The target was 4-carboxymuconolactone decarboxylase from Bacillales.

Target sequence: MMNESIEYCIQEKMREKAPAFAHYSEKILFEEVWRDDTLTLRERSLCTVSVLISLGNTEQLPFHLRLAKQNGIKENEMIALITHMAFYVGWPKAVAALHIAMNDMES

Starting antibody Fv, numbered sequentially along each chain: VH: EVKLEESGGGLVQPGGSMKLSCVASRFDFSNSWMNWVRQSPEKGLEWVAQIKTKAYNYATHYAESVKGRFTISRDDSKSSVYLQMNNLRAEDTGIYYCTGEGFENWGQGTLVTVSA VL: DIVMTQAAPSVPVTPGESVSISCRSSKSLLIELGAIALYWFLQRPGQSPQLLIYRASNRASGVPDRFSGSGSGTAFTLRISRVEAEDVGVYYCMQYLQSRATFGAGTKLELK

All structures and binding outcomes here were predicted by a model, and none was measured.

## Step 1

The first replacements were aspartate in place of heavy-chain Tyr56 and tyrosine in place of light-chain Gly34. Tyr56 had hydrogen-bonded to target Glu32 and rested on Asp36, while Gly34 had grazed target Gln11 and Phe63.

This variant was predicted to bind more weakly than the starting design and was dropped. The new tyrosine lay against target Glu7, Ile10, Gln11, Met14 and Phe30 and hydrogen-bonded to Glu26, but the aspartate made no lasting contact. Losses there and elsewhere may have outweighed the added packing.

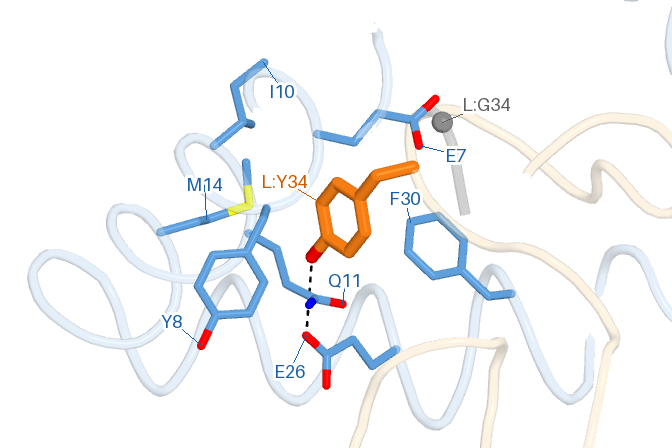
Tyrosine (orange) in place of light-chain Gly34 (gray), with target residues in blue, including Gln11, Glu26 and Phe30. Dashes in these pictures mark polar contacts in a single prediction; the description keeps to bonds found in a majority of the models.

## Step 2

The heavy chain received proline in place of Tyr56 and aspartate in place of Glu101. Both old residues had been near target Glu32, the tyrosine offering a hydrogen bond and the glutamate a like charge.

On this prediction, the pair weakened binding, so neither was kept. Proline had no stable target contact, and aspartate sat near target Glu31, probably just relocating the repulsion.

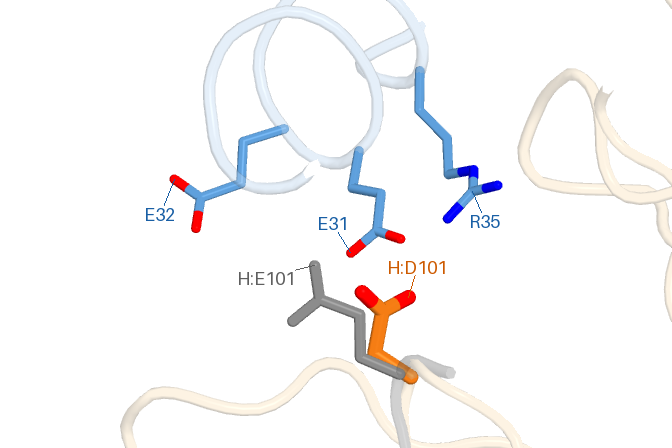
Aspartate in place of heavy-chain Glu101, with target Glu31, Glu32 and Arg35.

## Step 3

Tyrosine went in place of heavy-chain Trp33, which had packed against target Glu32 and Arg35. Threonine went in place of light-chain Leu33, which had touched target Phe30 and made a backbone hydrogen bond to Gln11.

The model classed the pair as affinity-reducing, and it was dropped. Tyrosine only brushed target Glu31 and Glu32, and threonine met Ser25. The smaller side chains probably filled the interface less well.

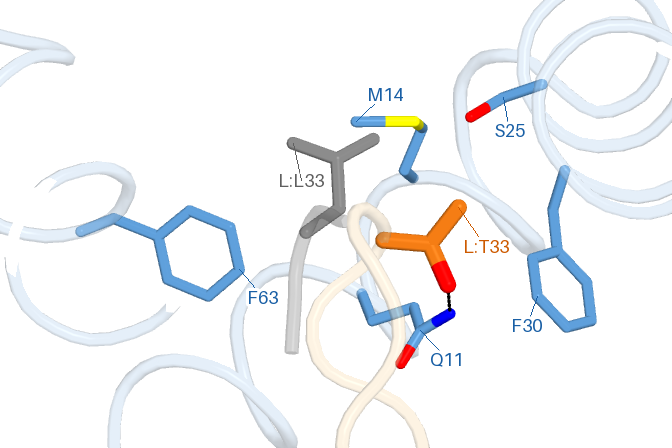
Threonine in place of light-chain Leu33, with target Gln11, Ser25 and Phe30.

## Step 4

The light chain took methionine in place of Ile31 and glycine in place of Leu33. Both old side chains had rested on target Phe30.

Set against the starting design, this was an about equivalent binder in the model and was not adopted. Methionine reached target Trp34, and glycine kept the backbone bond to Gln11, which needs no side chain. Packing gained and lost may have balanced.

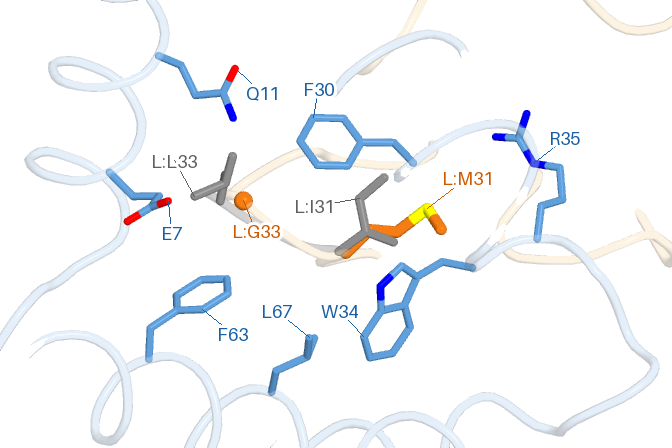
Methionine and glycine in place of light-chain Ile31 and Leu33, with target Gln11, Phe30 and Trp34.

## Step 5

This step put asparagine in place of heavy-chain Glu101, near target Glu32, and isoleucine in place of light-chain Glu32. The light-chain glutamate had lain against target Leu29, Phe30 and Trp34 and hydrogen-bonded to His64.

The variant was predicted to bind more strongly and became the best design so far. Isoleucine kept the packing without the hydrogen bond, and asparagine skimmed target Glu31 and Arg35. Burying a charge among nonpolar residues is costly, as is placing acids together, so either replacement could have helped.

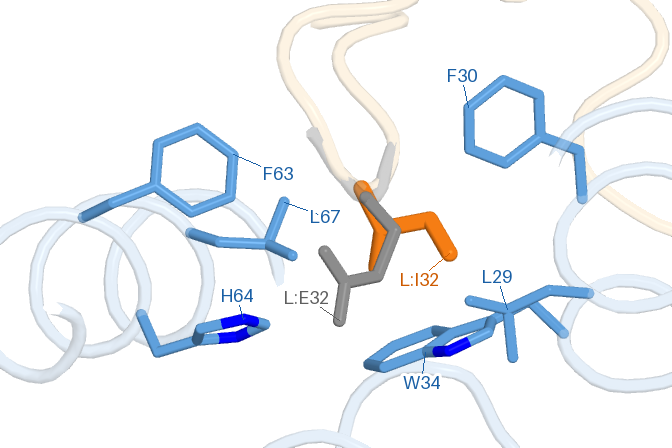
Isoleucine in place of light-chain Glu32, with target Leu29, Phe30, Trp34 and His64.

## Step 6

Tryptophan went in place of both light-chain Leu33 and Tyr96. The leucine had contacted target Gln11 and Phe30, and the tyrosine had held target Arg35 through packing and a backbone hydrogen bond.

On this prediction, binding was little different, and neither was retained. Light-chain Trp96 reproduced the tyrosine's contacts, suggesting that another aromatic ring could serve there. Light-chain Trp33 exchanged the leucine's partners for target Met14.

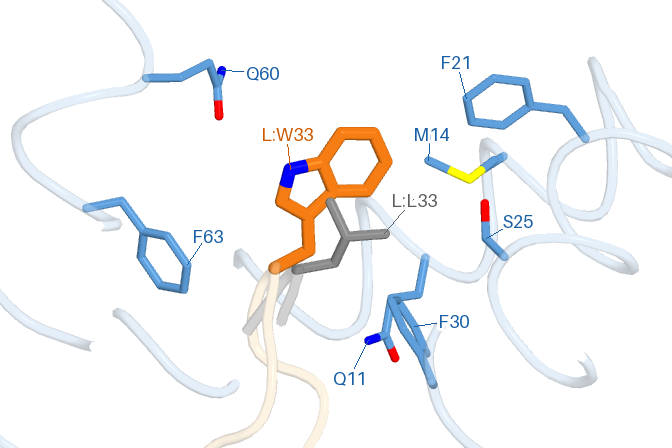
Tryptophan in place of light-chain Leu33, with target Gln11, Met14 and Phe30.

## Step 7

Lysine went in place of heavy-chain Tyr56, the partner of target Glu32 and Asp36. Tryptophan went in place of light-chain Asn58, which had hydrogen-bonded to target Arg15.

The pair was computed to be affinity-reducing and was dropped. Lysine formed a salt bridge with target Asp36, and tryptophan leaned on Glu12 and Arg15. These contacts apparently did not repay the lost hydrogen bonds.

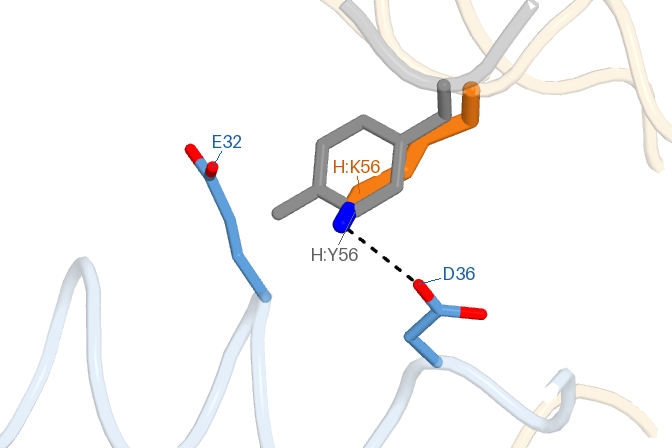
Lysine in place of heavy-chain Tyr56, with target Glu32 and Asp36.

## Step 8

The replacements were aspartate in place of heavy-chain Ser30, which had no lasting target contact, and methionine in place of light-chain Ile31, which had touched target Phe30.

Set against the best design so far, this was a stronger predicted binder, and both were carried forward. Aspartate also lacked a steady partner, whereas methionine spanned target Phe30, Trp34 and Leu41. Its flexible nonpolar chain offered the likelier explanation, although it was never tested alone.

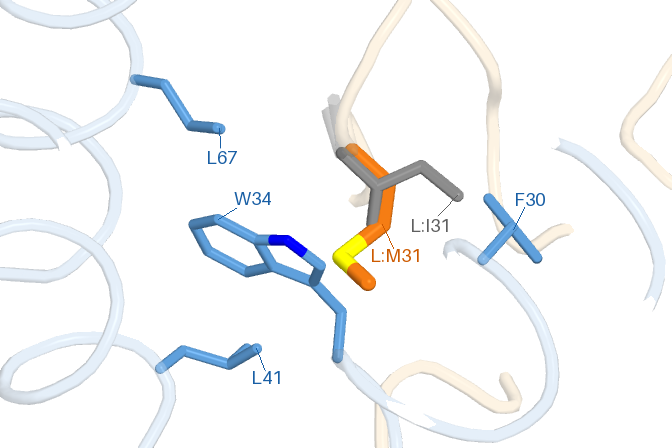
Methionine in place of light-chain Ile31, with target Phe30, Trp34 and Leu41.

## Step 9

The light chain received aspartate in place of Tyr96, a partner of target Arg35, and leucine in place of Gln98. The glutamine had hydrogen-bonded to the target backbone at Trp34 and Leu39 and packed against Arg35, Asp37 and Leu41.

This variant was predicted to bind far more weakly and was discarded. Aspartate gained a salt bridge to target Arg35, but light-chain Tyr39 lost its bond to that arginine. Leucine preserved the glutamine's packing without its hydrogen bonds. Disruption of this polar network was a plausible cause.

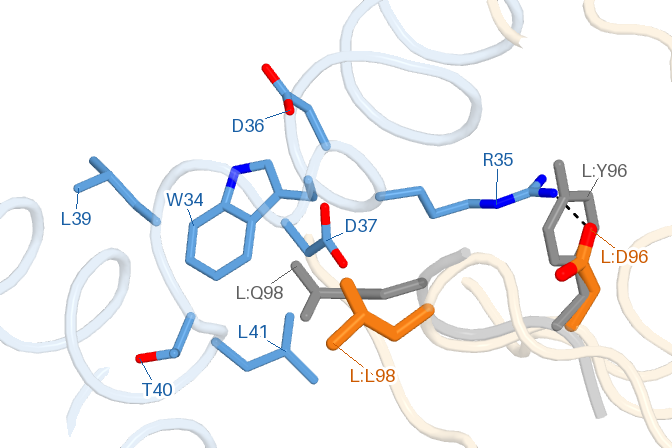
Aspartate and leucine in place of light-chain Tyr96 and Gln98, with target Trp34, Arg35 and Leu39.

## Step 10

Tryptophan went in place of heavy-chain Asn101, which had skimmed target Glu31 and Arg35. Asparagine went in place of light-chain Leu33, then touching target Gln11 and Ser25.

On this prediction, binding became much weaker, and neither was kept. Tryptophan pressed against target Lys27, Glu31 and Glu32, while asparagine made only glancing contacts and lost the backbone bond to Gln11. Light-chain Met31 also left target Trp34 and Leu41, suggesting that its loop had been unseated.

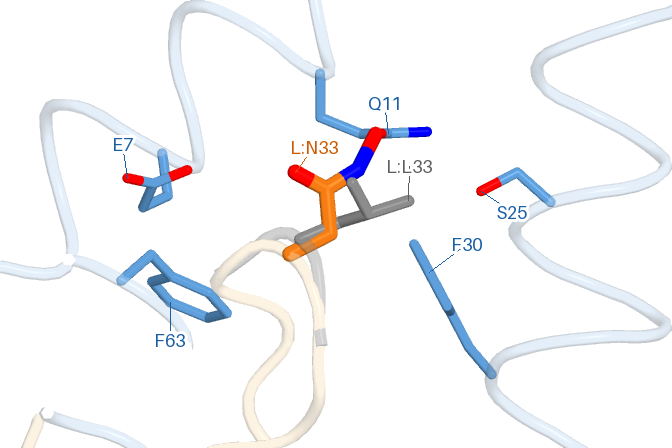
Asparagine in place of light-chain Leu33, with target Glu7, Gln11, Ser25 and Phe63.

## Step 11

This step put arginine in place of heavy-chain Tyr56, beside target Glu32 and Asp36, and phenylalanine in place of light-chain Arg55. Arg55 had formed salt bridges with target Glu26 and Glu31, touched Phe30 and sat near the like-charged Arg15.

The model classed the pair as affinity-reducing, and it was dropped. The new arginine paired with target Glu32 and Asp36, while phenylalanine covered Glu26, Phe30 and Glu31. Covering acids without balancing their charge may have been costly, as may losing the tyrosine.

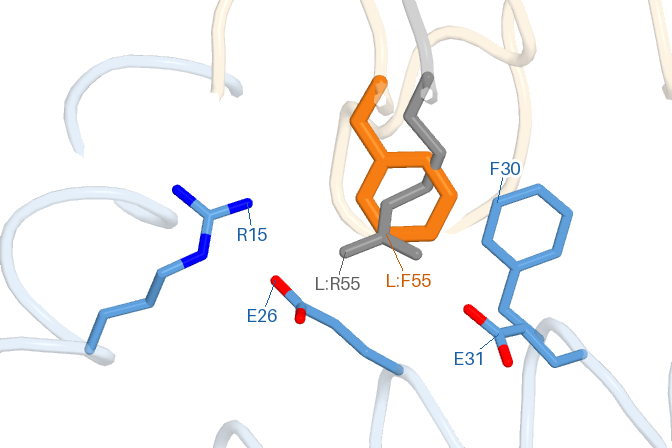
Phenylalanine in place of light-chain Arg55, with target Arg15, Glu26, Phe30 and Glu31.

## Step 12

Asparagine went in place of both light-chain Gly34 and Ile36. The glycine had grazed target Glu7, Gln11 and Phe63, and the isoleucine had no stable target contact.

Compared with the best design so far, this was a stronger binder in the model, and both were kept. Light-chain Asn34 settled against target Phe63, and the neighbouring leucine gained contact with target Glu26. That packing may have helped. Light-chain Asn36 found no steady partner, so contacts did not explain any contribution from it.

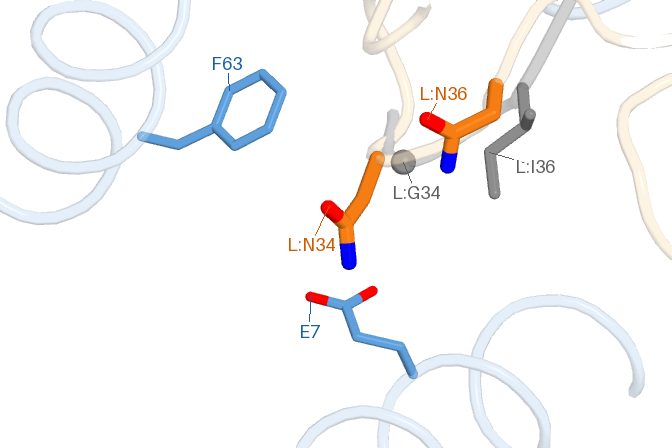
Asparagine in place of light-chain Gly34 and Ile36, with target Glu7 and Phe63.

## Step 13

Two light-chain positions reverted, with glutamate in place of Ile32 and glycine in place of Asn34. The isoleucine had packed against target Leu29, Phe30 and Trp34, and the asparagine against Phe63.

The variant was predicted to bind more weakly and was set aside. Glutamate retained only target Trp34, glycine made slight contact, and light-chain Met31 lost target Trp34 and Leu41. This fitted the idea that the patch favored nonpolar partners.

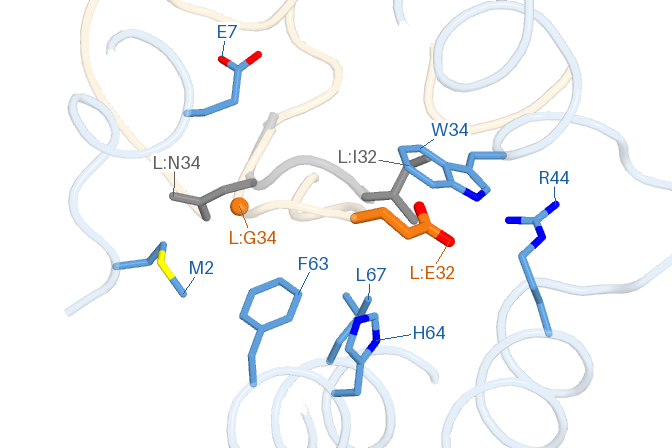
Glutamate and glycine in place of light-chain Ile32 and Asn34, with target Trp34 and Phe63.

## Step 14

Arginine went in place of heavy-chain Lys52, which had brushed target Asp36. Leucine went in place of light-chain Met31, which had spanned target Phe30, Trp34 and Leu41.

On this prediction, the pair weakened binding and was not kept. Leucine held the same partners, and arginine bonded to the backbone of target Arg35 and formed a salt bridge with Asp37. Heavy-chain His61 and light-chain Ser99 lost contacts with that aspartate, so the arginine may have displaced useful neighbours.

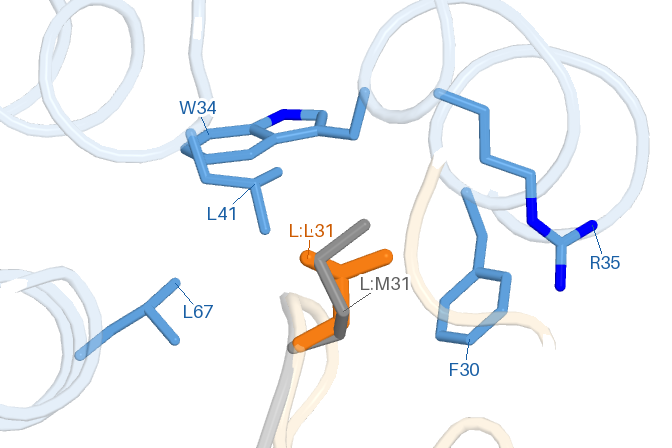
Leucine in place of light-chain Met31, with target Phe30, Trp34 and Leu41.

## Step 15

The light chain took alanine in place of Arg55, the charge partner of target Glu26 and Glu31, and phenylalanine in place of Leu97, which had touched target Leu41.

The pair was computed to be strongly affinity-reducing and was discarded. Phenylalanine still met target Leu41, but alanine held no target residue. Losing both the arginine's salt bridges and its packing was the likeliest cause.

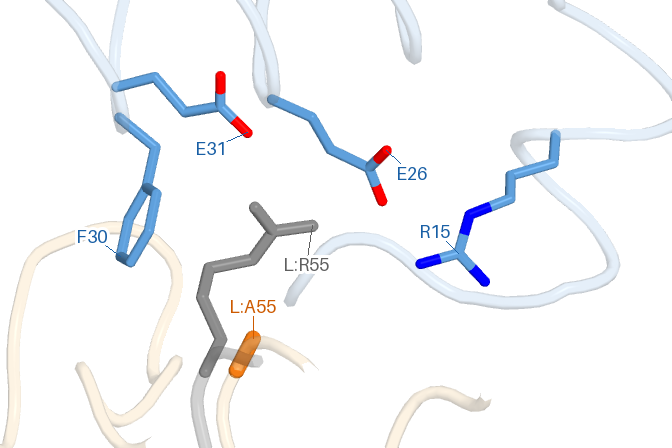
Alanine in place of light-chain Arg55, with target Glu26, Phe30 and Glu31.

## Step 16

Glutamine went in place of heavy-chain Tyr56 and aspartate in place of light-chain Tyr39. These tyrosines had hydrogen-bonded to target Glu32 and Arg35, respectively.

Set against the best design so far, this was a weaker predicted binder and was dropped. Glutamine only grazed target Glu32 and Asp36, and aspartate made no lasting contact. Both probably lacked tyrosine's reach and broad face.

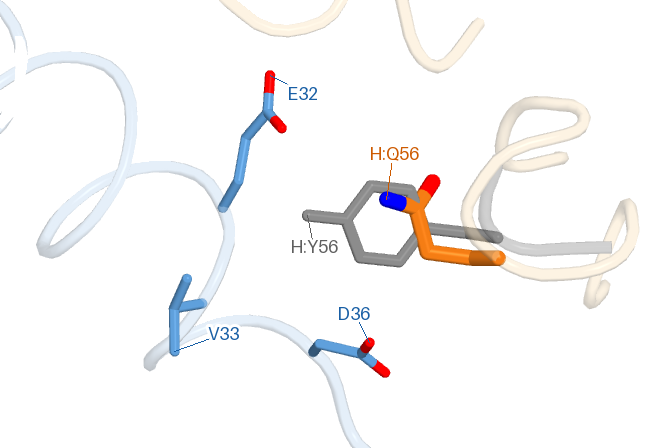
Glutamine in place of heavy-chain Tyr56, with target Glu32 and Asp36.

## Step 17

This step put aspartate in place of heavy-chain Tyr56, which had engaged target Glu32 and Asp36, and isoleucine in place of light-chain Tyr96, which had held target Arg35.

The variant was predicted to bind more weakly and was not adopted. Aspartate sat near target Asp36, probably repelling it, while isoleucine touched Arg35 without the backbone hydrogen bond. Either could have contributed.

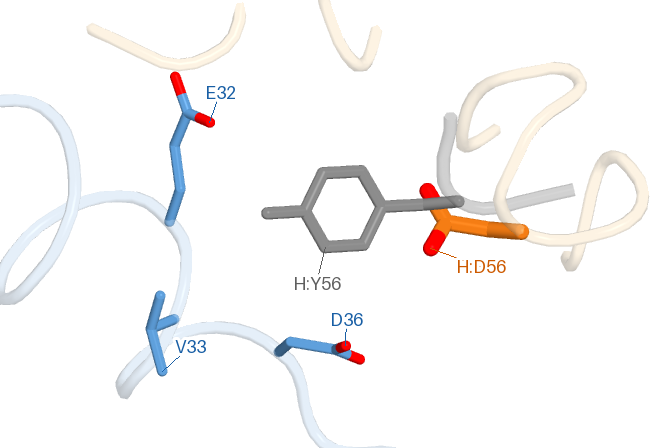
Aspartate in place of heavy-chain Tyr56, with target Glu32, Val33 and Asp36.

## What the predictions favored

The best design overall came from step 12. It carried heavy-chain Asp30 and Asn101 with light-chain Met31, Ile32, Asn34 and Asn36. It was predicted to bind far more strongly than the start, with moderate confidence in the modelled interface.

Final sequence: VH: EVKLEESGGGLVQPGGSMKLSCVASRFDFDNSWMNWVRQSPEKGLEWVAQIKTKAYNYATHYAESVKGRFTISRDDSKSSVYLQMNNLRAEDTGIYYCTGNGFENWGQGTLVTVSA VL: DIVMTQAAPSVPVTPGESVSISCRSSKSLLMILNANALYWFLQRPGQSPQLLIYRASNRASGVPDRFSGSGSGTAFTLRISRVEAEDVGVYYCMQYLQSRATFGAGTKLELK

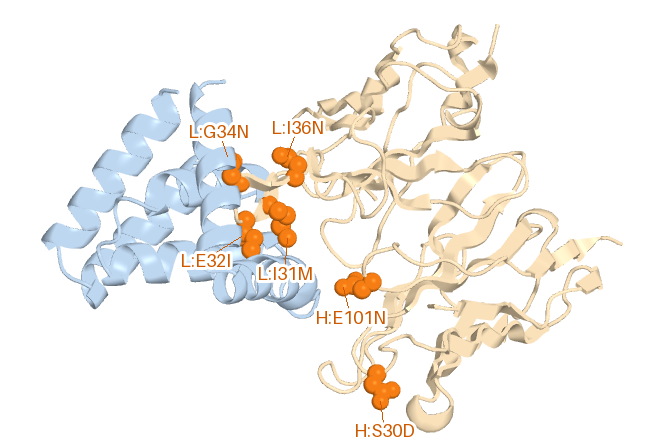
The final complex, with the target pale blue, the binder pale orange and side chains that differ from the start as orange spheres.

Because replacements came in pairs, preferences at single positions remained inferences. The predictions favored nonpolar light-chain Met31 and Ile32 against target Leu29, Phe30, Trp34 and Leu41, with light-chain Leu30 and Asn34 on target Phe63. Around target Arg35 and its loop, they favored hydrogen bonds from light-chain Tyr39, Gln98 and Ser99, an aromatic ring at light-chain 96, and the broad face of heavy-chain Trp33. The target's acids were best met by positive light-chain Arg55, neutral heavy-chain Asn101 and heavy-chain Tyr56. Every variant lacking that tyrosine had weaker predicted binding, even with new salt bridges.

The predictions argued against acids facing the target's nonpolar patch or its own acids, against removing the charge at light-chain 55, and against giving up established hydrogen bonds for extra bulk or an added salt bridge.